# Fitting a nanobody to a plant BolA-like protein

How do you cover exposed leucines when lysines and arginines sit beside them? This site on a BolA-like protein from flowering plants (Mesangiospermae) combines both across helices and strands. A binder must bury greasy surface without stranding charges or backbone groups away from water.

Target: MGVTKEQVESSLNSKLNPSHLEVTDISGGCGSSFAVEIVSEQFEGKKLLERHRMVNAALEEEMKEIHALSVKKAVTPEQWKKQQESNQSNPAA

Starting nanobody: QVQLVESGGGLVQAGGSLRLSCAASGFTISLNSMYWYRQAPGKEREWVAAIASDGSLTEYADSVKGRFTISRDNAKNTVYLQMNSLKPEDTAVYYCYVLLRGEYWGQGTQVTVSA

Predicted structure:
């Protein structure tokens, strides 16, 4: 058994106030494994590991029911903007 | 099931270079930040470097900035640490690390830098 994508999204939205959030169920729809891309001003001044810990803390209750979590991206809006500018030429592959 | 296996350690003279590899299995590194730590004899394990999932951000401990470079090859599911201008104080066991739901560590690879 697992949690819904919407439960994960709700917790992250509530606690980290992201400007961009993408949650993907990577368990084939079973709700047991998720990948997260999250953009939040709250990551300003934080190193990568601390950002991941902030995501885990925001999902403390969901963590009791899921098997795996991958924080694929945890960046500030400024970092996100720079990445979008660098990546805009190749949307596929 | 998650495994991290380091390789590339060895004995090198001061001023030399080594490249460490960390082969991951049981998960894909393309979805995760990856990290290197080290532990010198008689000391606590310390963070060395970090790299974001797509390589867009790298972070280094002050003691290694400008000398070490972390990189990744997502197709090979492998992370690297290029260590240049090695000093005797870089002597340590080097560990690969990932935080998923929980923490996972490799077994470590010994790096010894002789004067």
């Amino acid at each position: 058994m697992g949690v819904t994508k919407e439960q994960v999204e709700s917790s992250l939205n509530s606690k980290l106030n992201p400007s961009h959030l993408e949650v993907t169920d990577i368990s084939g729809g079973c709700g047991s494994s998720f990948a997260v891309e999250i953009v939040s001003e709250q990551f300003e001044g934080k190193k990568l590991l601390e950002r991941h810990r902030m995501v885990n803390a925001a999902l403390e209750e969901e963590m009791k029911e899921i098997h795996a979590l991958s924080v694929k991206k945890a960046v500030t809006p400024e970092q996100w903007k720079k990445q979008q500018e660098s990546n805009q030429s190749n949307p596929a592959a | 099931q998650v495994q991290l296996v380091e390789s590339g350690g060895g004995l090198v003279q001061a001023g030399g270079s080594l490249r460490l590899s960390c082969a991951a299995s049981g998960f894909t590194i393309s979805l995760n930040s990856m990290y290197w730590y080290r532990q010198a004899p008689g000391k606590e394990r310390e963070w060395v470097a970090a790299i974001a999932s797509d390589g867009s951000l790298t972070e280094y401990a002050d003691s290694v900035k400008g000398r070490f470079t972390i990189s990744r090859d997502n197709a090979k599911n492998t992370v690297y640490l290029q260590m240049n201008s090695l000093k005797p104080e870089d002597t340590a066991v080097y560990y690969c690390y990932v935080l998923l739901r929980g923490e996972y560590w490799g077994q470590g690879t010994q790096v010894t830098v002789s004067a």

All structures and binding outcomes here are computed predictions, not measurements. Numbering is sequential along each chain. Target residues are labelled as such, and all others belong to the nanobody. Each mutant is built from and compared with the best design so far, the reference.

## 1. L31→I, L100→M

In CDR1, L31 rests against target S70 and K72; in CDR3, L100 grazes the target. Is this pair affinity-enhancing, affinity-reducing or neutral?

Result: Predicted affinity-enhancing, and it becomes the reference. I31 keeps both neighbours but loses a backbone hydrogen bond to target K72, while M100's backbone gains one to target N56. Either substitution could be responsible.

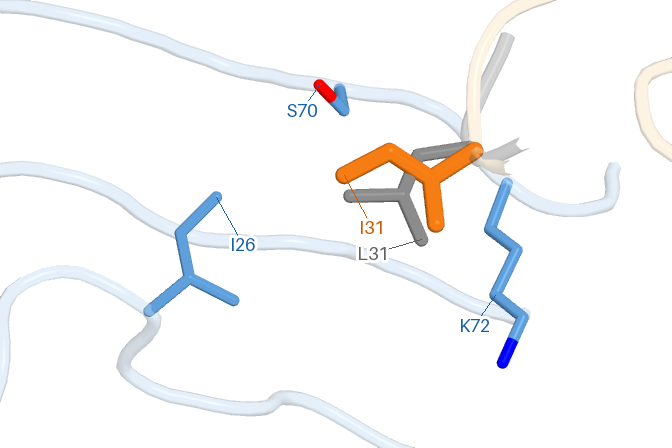
L31→I beside target S70 and K72, with the old side chain gray, the new orange and target residues blue. Here and below, any dashes link polar atoms that lie close in one sampled model; the discussion ignores those that don't recur across predictions.

## 2. S33→A, R101→K

S33 in CDR1 brushes target L48 and V71; R101 in CDR3 hydrogen-bonds to the backbone of target M63 and I66. Would swapping both be an upgrade?

Result: Yes, a predicted upgrade, and both carry forward. K101 keeps those bonds with less surrounding contact, and A33 touches only lightly. The contacts do not explain the gain.

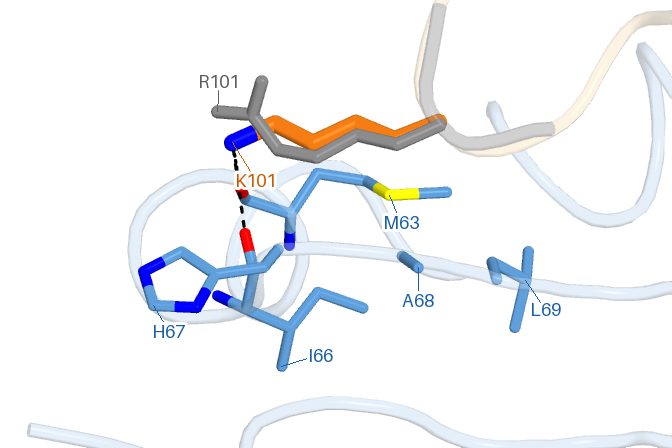
R101→K near target M63, I66 and H67.

## 3. A52→S, L57→E, G102→Y

In CDR2, A52 grazes target L48 and L57 leans against it; G102 in CDR3 has no lasting partner. Should we prioritize this mutant?

Result: Yes, predicted binding rises, making this the reference. S52 settles against target L48, while E57 forms a salt bridge with target R51 and a hydrogen bond to target Q79. Y102 stays unengaged. Charge pairing plausibly helps, though it is not tested alone.

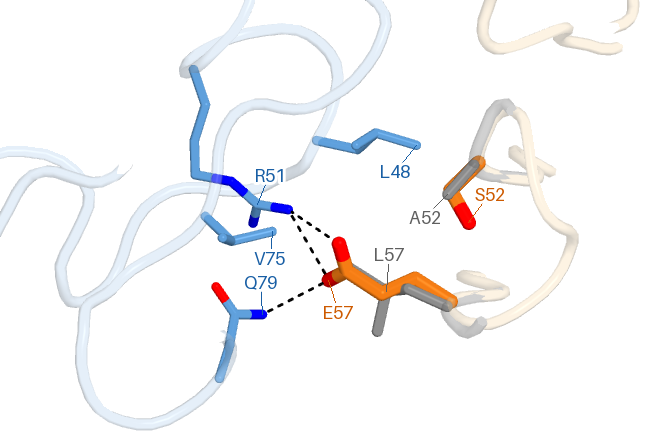
L57→E and A52→S among target L48, R51 and Q79.

## 4. A33→D, Y35→K, E57→P

A33 now contacts target L48, Y35 in CDR1 meets target L49, and E57 pairs with target R51. Is this mutant stronger than the reference?

Result: No, it is predicted far weaker. No reliable pose emerges. Charges beside leucines and a proline unable to form a salt bridge are plausible causes.

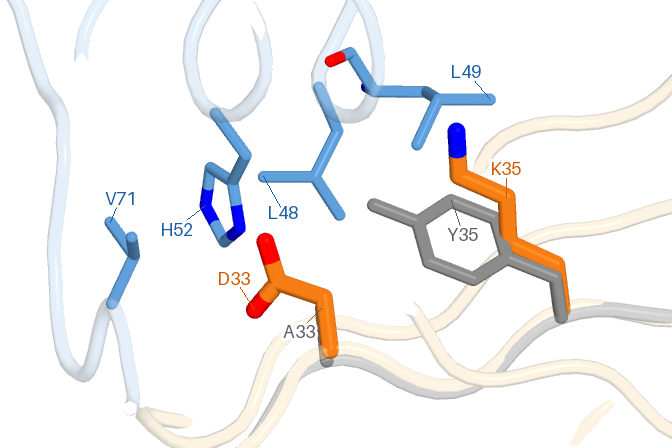
Y35→K and A33→D laid onto the reference pose, near target L48 and L49.

## 5. E59→D, L99→G

E59 in CDR2 lies along target K47 and L48, hydrogen-bonding to the latter's backbone. L99 in CDR3 nestles against target L49, H52 and R53. What is the verdict on shortening both?

Result: Unfavorable, with far weaker predicted binding. The nanobody cannot be placed confidently. Aspartate may fall short of its partner, and glycine removes a hydrophobic side chain.

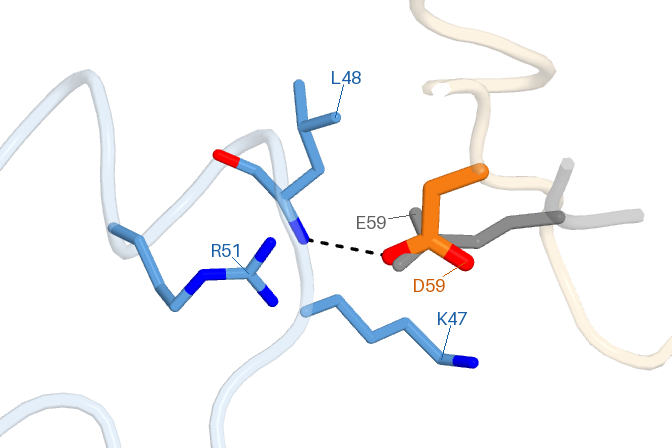
E59→D beside target K47, L48 and R51.

## 6. S53→R, K101→V

S53 in CDR2 hydrogen-bonds to the backbone of target K72, as K101 does to target M63 and I66. Does binding rise after these substitutions?

Result: No, it is predicted to fall sharply, leaving the pose uncertain. Arginine may crowd the strand, and valine's side chain cannot donate hydrogen bonds.

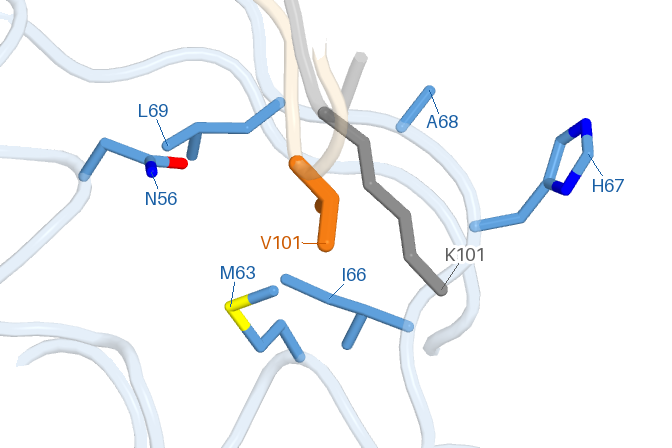
K101→V near target M63, I66 and H67.

## 7. D54→L, E57→R

These CDR2 acids form salt bridges with target K73 and R51, respectively. How would you categorise their replacement?

Result: Strongly affinity-reducing in the model. Both bridges disappear, as does S56's hydrogen bond to target Q83. R57 touches target L48 but brings positive charge near target R51, so repulsion probably compounds the losses.

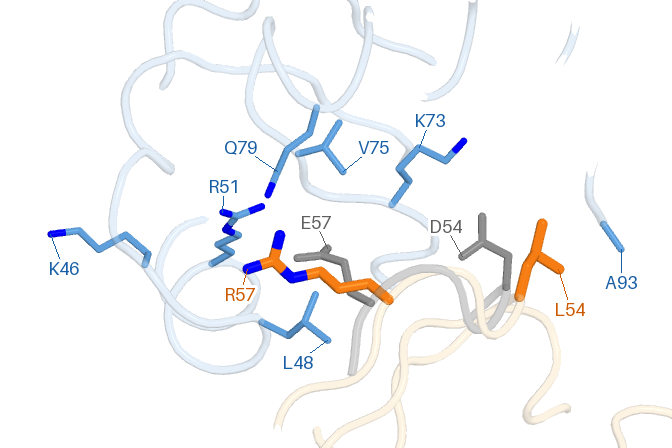
E57→R and D54→L with target L48, R51 and K73.

## 8. I31→Y, D54→E

I31 contacts target S70 and K72, and D54 pairs with target K73. Suppose we enlarge both: is that an upgrade?

Result: No, a predicted downgrade. E54 keeps the bridge and Y31 makes a backbone hydrogen bond with target K72, but position 31 loses target S70 and S56 loses target Q83. The larger residues may shift the loops.

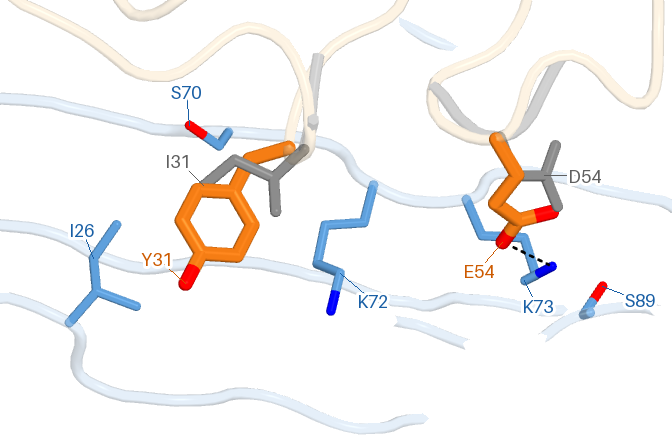
I31→Y and D54→E near target S70, K72 and K73.

## 9. I51→F, M100→I

I51 in CDR2 skims target L48, and M100's backbone bonds to target N56. Does this mutant deserve priority?

Result: No, predicted binding drops steeply. I100 keeps the bond and adds contact with target A68 and L69, yet L99 loses target L49. F51 remains peripheral. Its bulk, or branching at 100, may distort the fit.

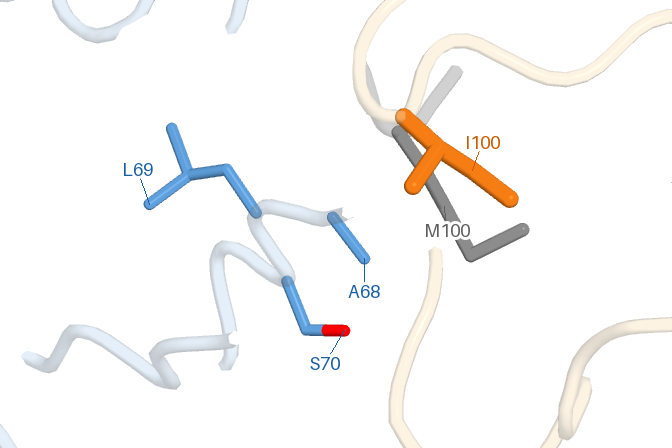
M100→I beside target A68, L69 and S70.

## 10. S56→E, Y97→I

S56 in CDR2 bonds to target Q83; Y97 in CDR3 lies against target L49. What is the binding verdict?

Result: Unfavorable, with much weaker computed binding. Neither new residue holds a contact. Isoleucine probably lacks the ring's reach, and glutamate may not fit serine's place.

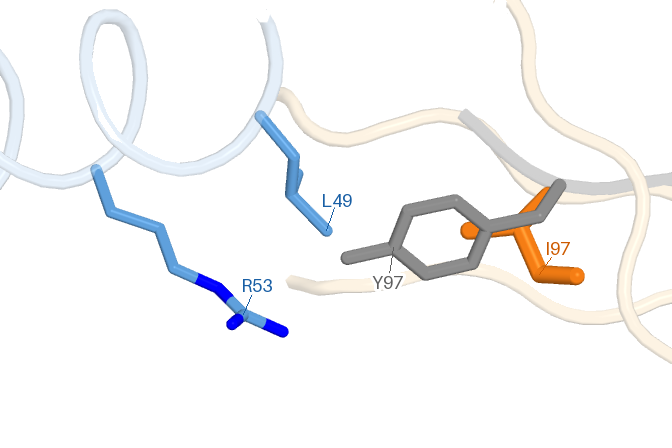
Y97→I near target L49 and R53.

## 11. N32→D, D54→E

N32 in CDR1 hydrogen-bonds to target S70, and D54 bridges to target K73. Does this mutant bind more strongly than the reference?

Result: No, it is modelled as far weaker. Both interactions survive, but E54 approaches the like-charged target E37, and S56 loses target Q83. Repulsion or partial burial of D32's charge could be costly.

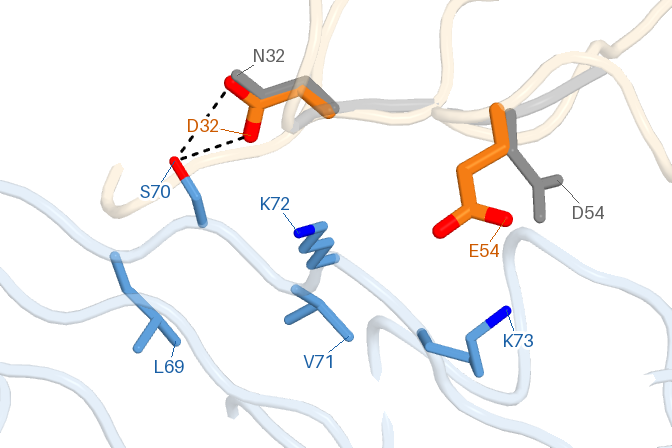
N32→D and D54→E along target S70 to K73.

## 12. Y35→F, E59→I

Y35 touches target L49, while E59 engages target K47 and L48. Does binding rise with less polar residues here?

Result: No, predicted binding falls a long way. F35 contacts target L48 and L49, but I59 scarcely reaches the target, and S56 loses target Q83. Losing glutamate's packing and hydrogen bond seems the likelier cause.

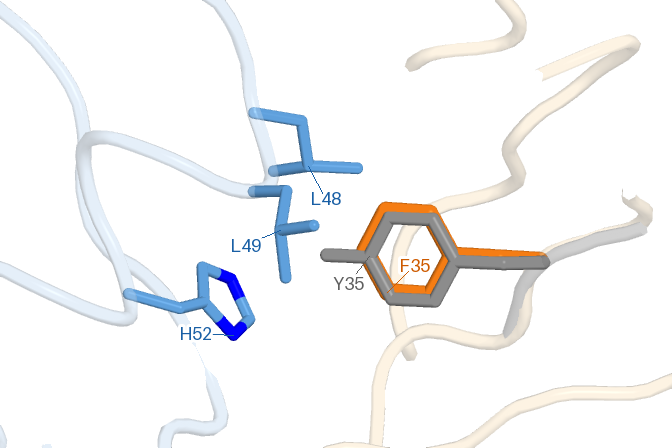
Y35→F beside target L48, L49 and H52.

## 13. A33→N, E57→D

A33 sits against target L48; E57 reaches target R51 and Q79. Is this pair enhancing, reducing or neutral?

Result: It greatly reduces predicted affinity. N33 adds a hydrogen bond to the backbone of target V71, and D57 keeps the salt bridge but loses target Q79. Crowding at 33 or shorter reach at 57 may outweigh the new bond.

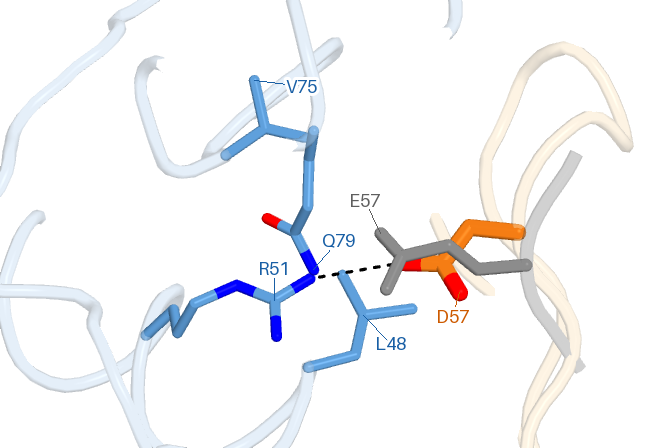
E57→D near target R51 and Q79.

## 14. I31→V, Y35→H, E59→L

I31 meets target S70 and K72, while Y35 and E59 together cover target K47 to L49. Would swapping all three improve binding?

Result: No, a large predicted downgrade, with no dependable pose. A more polar ring at 35 and a side chain unable to hydrogen-bond at 59 may both contribute.

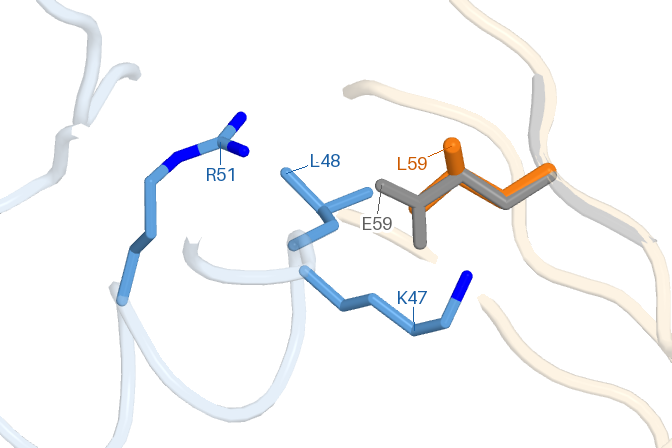
E59→L laid onto the reference pose, beside target K47 and L48.

## 15. Y35→H, Y97→I

Both tyrosines press against target L49. Should this mutant be made first?

Result: No, expected binding is much lower. H35 contacts target L48 and L49, but I97 is disengaged. Contacts shift elsewhere, and N32 loses its hydrogen bond to target S70, suggesting that the tyrosines help seat the nanobody.

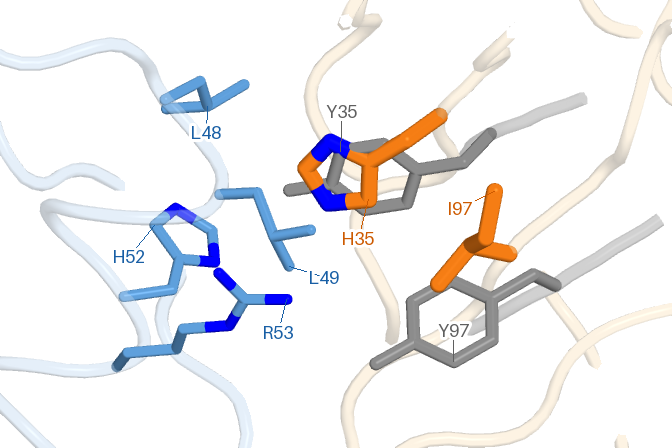
Y35→H and Y97→I around target L48 and L49.

## 16. K101→T, E103→W

In CDR3, K101 bonds to the backbone of target M63 and I66, and E103 forms a salt bridge with target R53. What is your verdict?

Result: Unfavorable, with far weaker modelled binding. T101 bonds instead to the backbone of target H67, A68 and L69. W103 gives up the bridge and meets target L49, which Y97 leaves. The new contacts apparently cannot repay the losses.

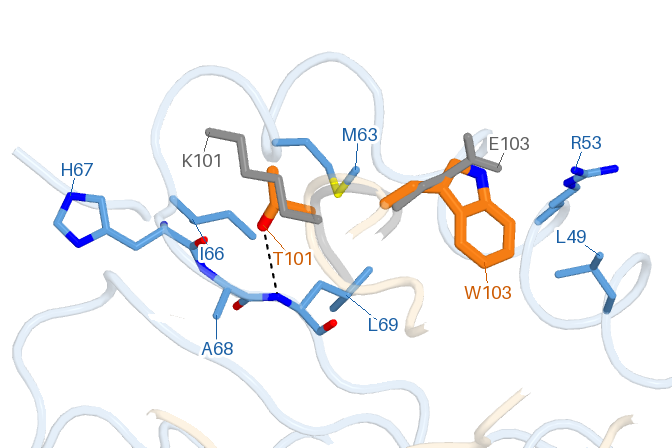
K101→T and E103→W with target L49, R53 and H67 to L69.

## What this target wants

The best design is mutant 3, carrying L31→I, S33→A, A52→S, L57→E, L100→M, R101→K and G102→Y. It is predicted to bind far better than the start, with a confidently modelled interface.

Final sequence: QVQLVESGGGLVQAGGSLRLSCAASGFTISINAMYWYRQAPGKEREWVAAISSDGSETEYADSVKGRFTISRDNAKNTVYLQMNSLKPEDTAVYYCYVLMKYEYWGQGTQVTVSA

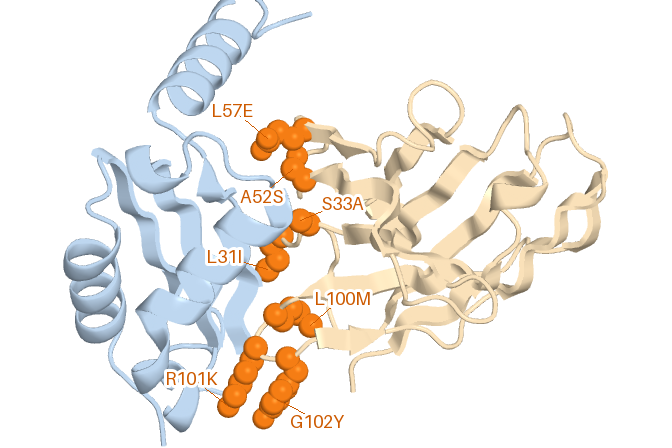
The final complex, with the target pale blue, the nanobody pale orange and side chains changed from the start as orange spheres.

The predictions favor hydrophobic cover for target L49 from Y35, Y97 and L99, with small A33 and S52 beside target L48. Around this centre they favor acids facing bases: D54, E57 and E103 opposite target K73, R51 and R53. S53, E59 and K101 supply hydrogen bonds to the target backbone, I31 and N32 hold the strand at target S70, and S56 reaches target Q83.

They disfavor charges against the leucines, positive charge near target R51, aliphatic residues at 59 and loss of the ring at 97. Mutants that changed an acid's length also fared worse, even when its salt bridge survived. Because substitutions always came in groups, each single-position preference remains an inference.